Substitutions in an antibody Fv modelled against a Succinivibrio FabA-like domain-containing protein

The starting design was an antibody Fv modelled on a FabA-like domain-containing protein from Succinivibrio. Its heavy chain (HC) lay mainly against the target's helices, and its light chain (LC) along the target's N-terminal segment. All structures and outcomes were computed from predicted interfaces, not measured.

Target sequence: MIKPNFFTTSRISENKAVVDMVINPDLYYFEGHFEAQKVLPGVVQIGWAQEFSEELFNIKFEGGSTAVKFTSPILPNDRVKLTLEYLPEKKRLAFEYIITSKDNEKASSGKLVTE

Starting design: VH: EVQLVQSGAEVKKPGESLKISCKGSGYSITVVFFGWVRQMPGKGLEWMGIILRYDGVPRYSPSFQGQVTISADKSITTAYLQWSSLKASDTAMYYCARLGFLFAPGHRFLWGQGTLVTVSS VL: DIVMTQTPLSSPVTLGQPASISCRSSQSLLDGNGNSYLSWLQQRPGQPPRLLIYEASNRASGVPDRFSGSGAGTDFTLKISRVEAEDVGVYYCMQNYDVPFTFGGGTKVEIK

Structure prediction before any mutation:
Amino acid sequence: MIKPNFFTTSRISENKAVVDMVINPDLYYFEGHFEAQKVLPGVVQIGWAQEFSEELFNIKFEGGSTAVKFTSPILPNDRVKLTLEYLPEKKRLAFEYIITSKDNEKASSGKLVTE
Amino acid sequence: EVQLVQSGAEVKKPGESLKISCKGSGYSITVVFFGWVRQMPGKGLEWMGIILRYDGVPRYSPSFQGQVTISADKSITTAYLQWSSLKASDTAMYYCARLGFLFAPGHRFLWGQGTLVTVSS
Amino acid sequence: DIVMTQTPLSSPVTLGQPASISCRSSQSLLDGNGNSYLSWLQQRPGQPPRLLIYEASNRASGVPDRFSGSGAGTDFTLKISRVEAEDVGVYYCMQNYDVPFTFGGGTKVEIK
């Protein structure tokens, strides 16, 4: 599979949303790795944040980013919460991944440059 | 209106190289992949492979692995299909296709007009 | 690889009568949200493929409502409620659940 098997989107406001996901172990991004080394790539985390935001907020990205940090790995079967906030005056999309199945451990965060 | 425009028909000889292209035009929505599809004369459709925006790495169907090269430009607005040495059996219509990842409304799943490649002595 | 099996291979139909095309996948195409990653394509003679149905049952923009898709998981059906002359062509199911994506063998719809 190329996307999460199960996700639920909750719109908090015009510019803020939450996506709850289960990270299915059959994602193609995990193929060819030992089980203990299977980690959701950072480029995929950014790409999902972009795609959800483009659909939810009707925005476009310029390809730049600031303050991106990957602090904990996202693994197969993890339950994660992606928080998205569009900041139109700053031309930024803020994202944060939290692993809810691991006591809300922060996995990653950052800001993506928008038009 | 969003559309995919492919490069023109090609007439080649066995052993020659070829690179054909597929360019997205019009206003954009999120593009996750370009893919290439072969249709041999009188036959059905076959996926050759795809290239994903996230890592830019092509993924080939098994029968096409090592037979062709799929690539894209940095902006992922144009995809390419290449042969280093054409064979007569490469004579076919080649379509490109584009799909978004999370939502697949009809406007995100697009097809190019096709590129006819003829390889003959 | 996910094998897509399509029946019938040919469907000669009288104008104004219904047509029904079946597609079966070798594994479930169902995600946790209840979506099945199954598309139906139409290829008219001499033309590129055209998307008719995505996610098993959703009509693409500009597709007439005489086309309908149904099914989930492994078993899918495309129905044309009243076949018109312009519906002649080959119909393919396609899965985009897993890489490599795969097509069914095609069903030729023709007027008898």

Numbering runs sequentially along each chain, and residues without an HC or LC label belong to the target. Initially, HC F101, HC L102 and HC F103 covered the helical face bearing W48, E51, F52 and E55, while the LC loops followed M1 to F7. Each candidate was made from and compared with the incumbent, the best design up to that point.

With G to Y at LC position 32, predicted binding resembled that of the incumbent. Glycine had hydrogen-bonded to N5 through its backbone, whereas tyrosine rested against that residue. The packing may have offset the lost bonds, and glycine was retained.

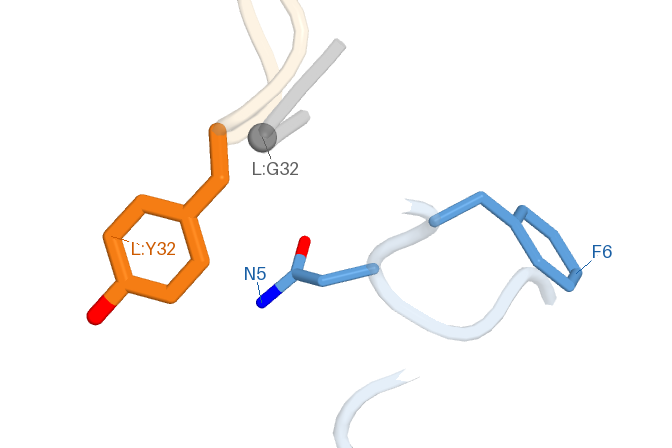
G to Y at LC position 32 beside target N5 and F6, with the old residue gray, the new one orange and the target blue. Only one of the repeated predictions is pictured each time, with dashes for its possible hydrogen bonds; the discussion ignores those that don't recur across predictions.

The variant with V to W at LC position 99 roughly kept its predicted affinity and was not adopted. Neither side chain touched the target consistently. Changes elsewhere may have balanced out, as HC V31 reached G47 and HC Y54 left Y29.

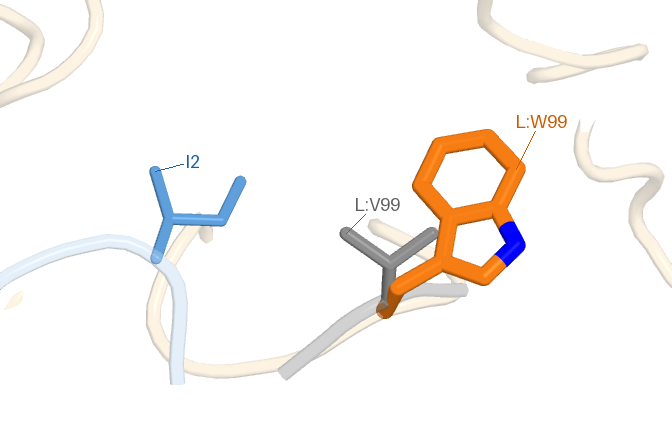
V to W at LC position 99, with target I2.

For L to Q at HC position 102, modelled binding deteriorated. Leucine had nestled against K3, E51 and F52, with a backbone hydrogen bond to K3. The glutamine variant could not be placed reliably, so a preference for a nonpolar side chain here was only an inference.

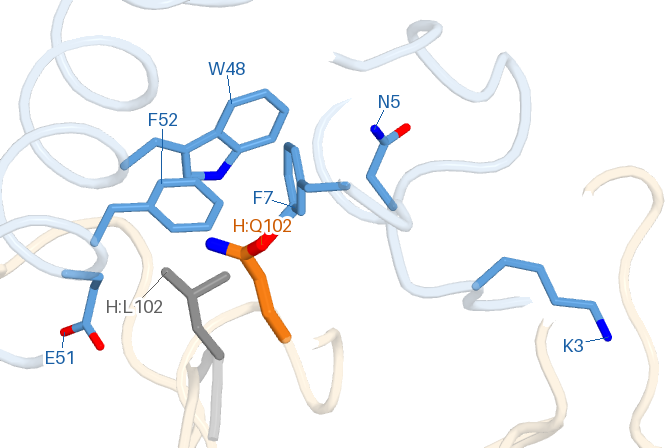
L to Q at HC position 102, with target K3, W48, E51 and F52.

Following P to K at HC position 105, predicted affinity increased greatly, and this candidate became the incumbent. Proline had made no lasting contact, and lysine only grazed E55. Elsewhere, HC S28 gained packing against K60 and hydrogen bonds to E54 and the F61 backbone, while some HC contacts with I2, Y28 and Y29 lapsed. A positive charge plausibly suited the acidic helix, although removing proline may also have let the loop settle differently.

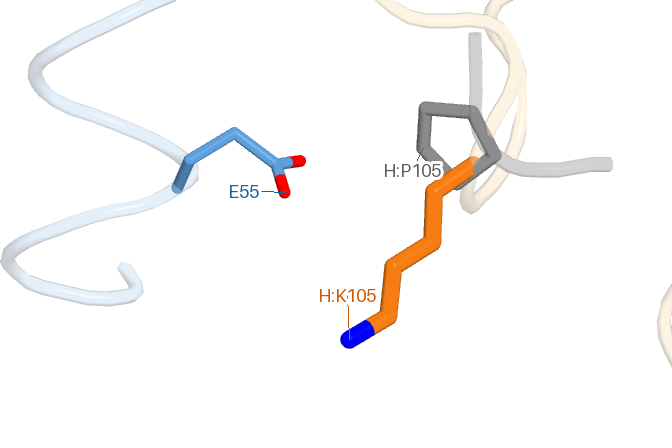
P to K at HC position 105, with target E55 and the old binder overlaid on the new pose.

The candidate with V to N at HC position 57 looked like a worse binder in the model. Valine had lacked a stable partner, and asparagine merely brushed Y28 and H33. This probably failed to compensate for lost hydrogen bonds from HC S28 to E54 and F61, and from HC I29 to F61.

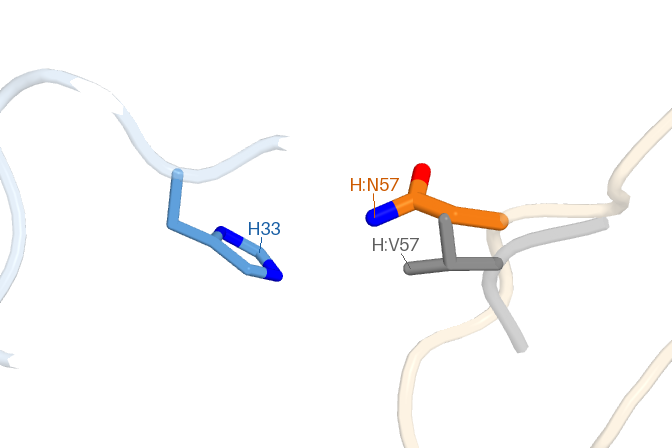
V to N at HC position 57, with target H33.

With D to I at LC position 31, computed binding trailed that of the incumbent. Aspartate had lightly touched M1, K3 and N5, while isoleucine packed against N5 and F7. Removing a negative charge near K3, together with the loss of the HC S28 contacts, may have outweighed the added packing.

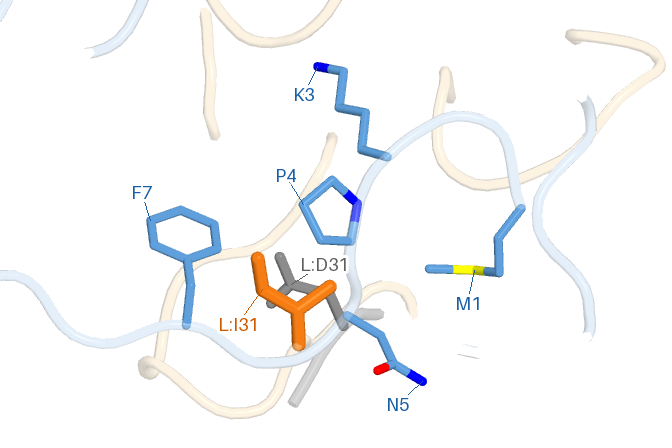
D to I at LC position 31, with target K3, N5 and F7.

The variant with S to R at HC position 28 lost predicted affinity. Serine had engaged E54, K60 and F61, but arginine scarcely reached F61, and neighbouring HC I29 let go of F61, E62 and G63. The long side chain probably could not fit where the small hydroxyl had.

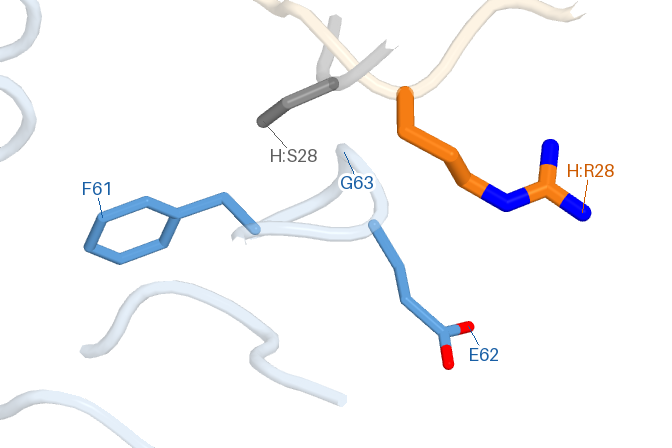
S to R at HC position 28, with target F61, E62 and G63 and the old binder overlaid on the new pose.

For F to K at HC position 101, the prediction was weaker binding. Phenylalanine had lain among Y29, V44, G47, W48 and E51, with its backbone bonded to E51. Lysine instead formed a salt bridge with E55, and the pose shifted. One charge pair apparently could not replace broad aromatic packing.

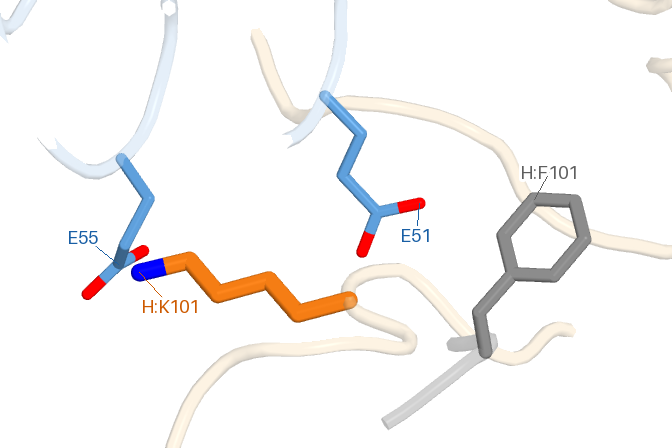
F to K at HC position 101, with target E51 and E55 and the old binder overlaid on the new pose.

Following F to K at HC position 103, computed affinity fell sharply. Phenylalanine had contacted F7, E51, F52 and E55 and made a backbone hydrogen bond to E51. No dependable pose emerged for the lysine variant, but the result suggested that aromatic packing mattered more here than matching the nearby acids.

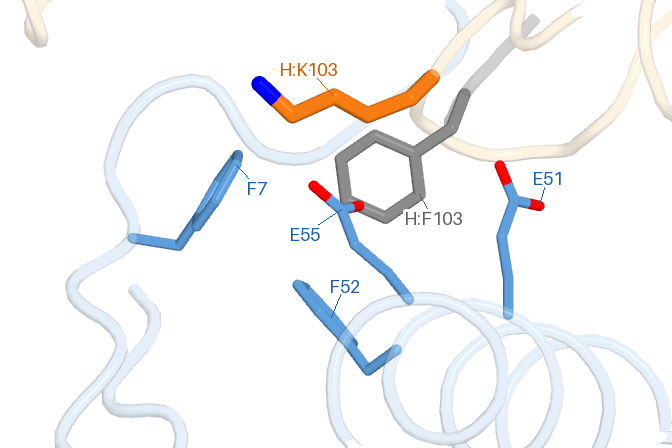
F to K at HC position 103, with target F7, E51, F52 and E55.

The candidate with T to I at HC position 30 was predicted to be a poorer binder. Threonine had sat against Q50 and F61, whereas isoleucine only skimmed V43, and the HC S28 contacts disappeared. The larger, nonpolar side chain may have displaced the loop.

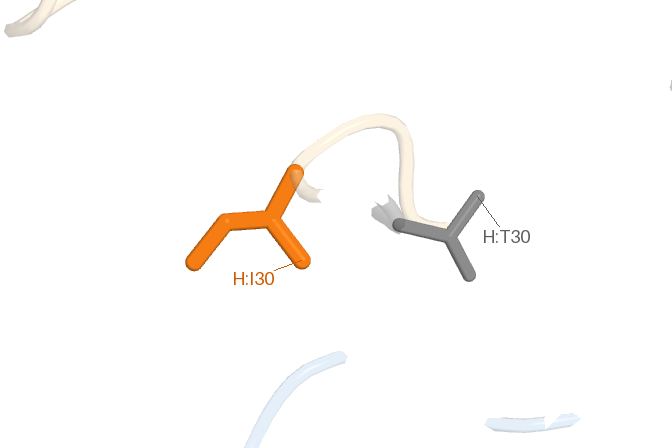
T to I at HC position 30, with the old binder overlaid on the new pose and no target residue close enough to draw.

With D to Y at LC position 98, predicted binding fell behind that of the incumbent. Aspartate had hydrogen-bonded to the M1 backbone despite lying near the like-charged E31. Tyrosine removed that repulsion and packed against M1, but the lost bond was perhaps worth more.

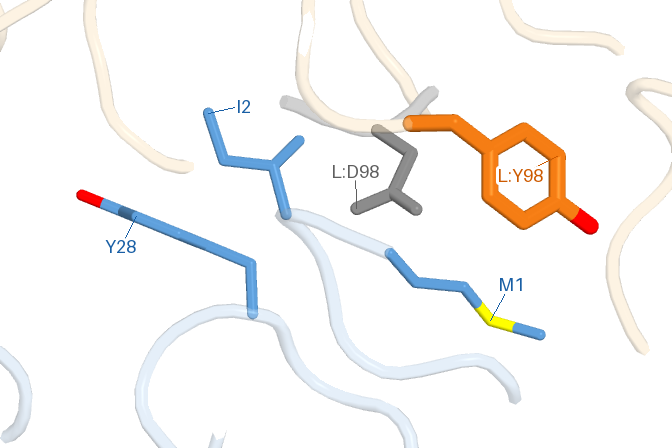
D to Y at LC position 98, with target M1, I2 and Y28.

The variant with D to Y at LC position 31 lost modelled affinity. In place of aspartate's glancing contacts, tyrosine lay against M1, K3 and P4 and bonded to the I2 and K3 backbones. However, hydrogen bonds from HC L102 to K3 and from LC N33 to F7 were lost. As with isoleucine, a larger, uncharged residue seemed to gain local contacts at a cost elsewhere.

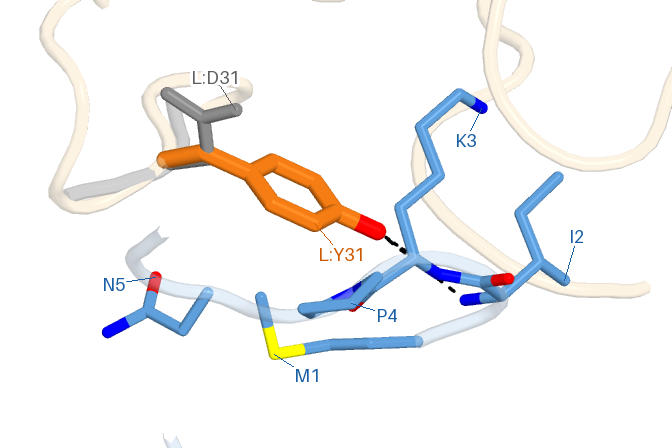
D to Y at LC position 31, with target M1, I2, K3 and P4.

For Y to D at LC position 97, predicted binding deteriorated markedly. Tyrosine had packed against M1, with a backbone-to-backbone hydrogen bond to I2. Aspartate hardly touched either, and the HC S28 contacts also vanished. A short, charged side chain was presumably a poor partner for methionine.

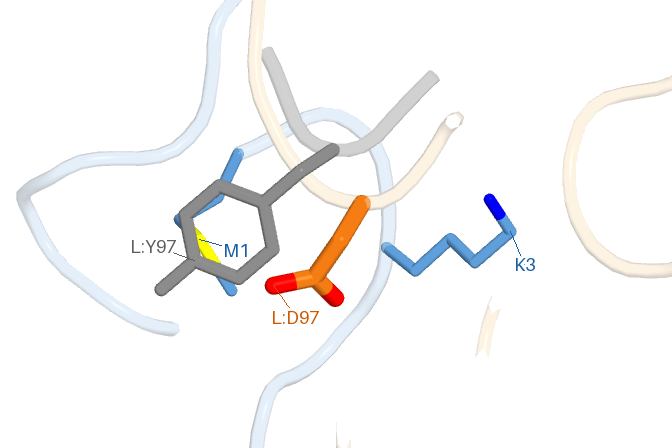
Y to D at LC position 97, with target M1 and K3.

Following Y to S at LC position 37, computed affinity increased, and this candidate became the incumbent. Tyrosine had packed and hydrogen-bonded with K3, which serine barely reached. HC L102 also lost its bond to K3, while HC H107 gained one to E54. The local losses did not explain the improvement, though reduced bulk may have let the HC loop sit better on the helix.

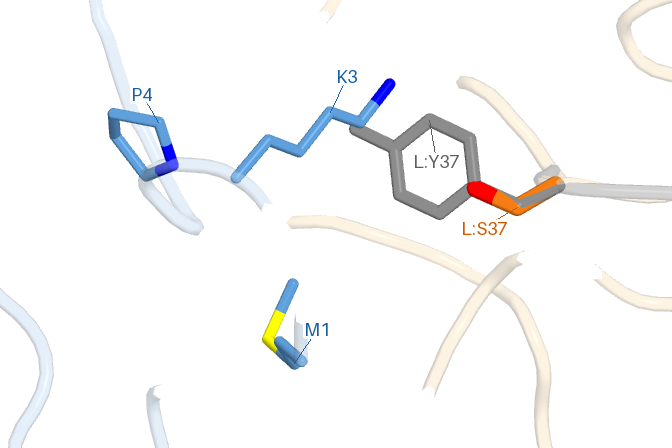
Y to S at LC position 37, with target M1, K3 and P4.

The candidate with I to L at HC position 29 looked neither better nor worse in predicted binding, and isoleucine stayed. Isoleucine had bonded backbone-to-backbone with F61 and touched E62 and G63. Leucine held no consistent contact, and the HC S28 contacts went too. These losses left the unchanged outcome unexplained, and cautioned against attributing earlier declines to them alone.

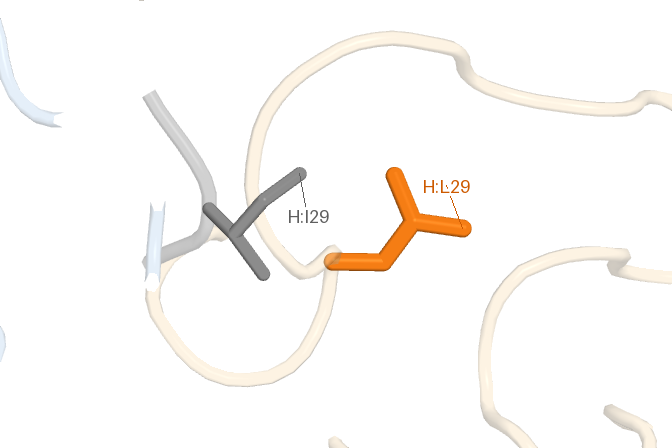
I to L at HC position 29, with the old binder overlaid on the new pose and no target residue close enough to draw.

When T to I at HC position 30 was repeated on the new incumbent, predicted binding again trailed. Threonine's packing against Q50 and F61 dwindled to a faint touch on Q50, and neighbouring hydrogen bonds to E54 and F61 broke. A new salt bridge from HC R59 to E31 apparently did not compensate.

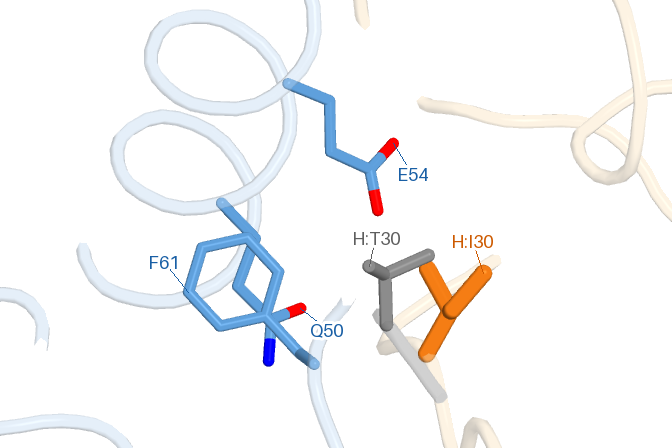
T to I at HC position 30, with target Q50, E54 and F61.

The best design overall combined P to K at HC position 105 with Y to S at LC position 37. Its predicted binding far surpassed that of the starting design, and its interface was modelled with confidence.

Final design: VH: EVQLVQSGAEVKKPGESLKISCKGSGYSITVVFFGWVRQMPGKGLEWMGIILRYDGVPRYSPSFQGQVTISADKSITTAYLQWSSLKASDTAMYYCARLGFLFAKGHRFLWGQGTLVTVSS VL: DIVMTQTPLSSPVTLGQPASISCRSSQSLLDGNGNSSLSWLQQRPGQPPRLLIYEASNRASGVPDRFSGSGAGTDFTLKISRVEAEDVGVYYCMQNYDVPFTFGGGTKVEIK

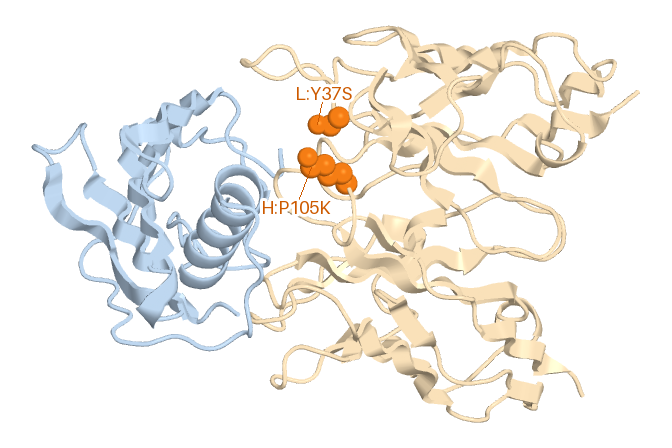
The final complex, with the target pale blue, the binder pale orange and the substituted side chains as orange spheres.

Taken together, the predictions favored a hydrophobic centre with charged and polar residues beside it. Aromatic HC F101 and HC F103 and aliphatic HC L102 covered the surface around W48 and F52. In the final model, HC K105 formed a salt bridge with E55, HC R108 paired with E51, E54 and E55, and HC H107 hydrogen-bonded to E54. Small hydroxyl side chains were preferred at HC positions 28 and 30, near F61, and at LC position 37, near K3. Along the target's N-terminus, the models favored aromatic LC Y97 against M1, LC D98 bonded to the M1 backbone, and LC D31, which ultimately formed a salt bridge with K3. They disfavored polar or charged replacements in the hydrophobic centre, aspartate at LC position 97, asparagine at HC position 57, and added bulk at HC positions 28 and 30 or LC positions 31 and 98, even where it created new local contacts.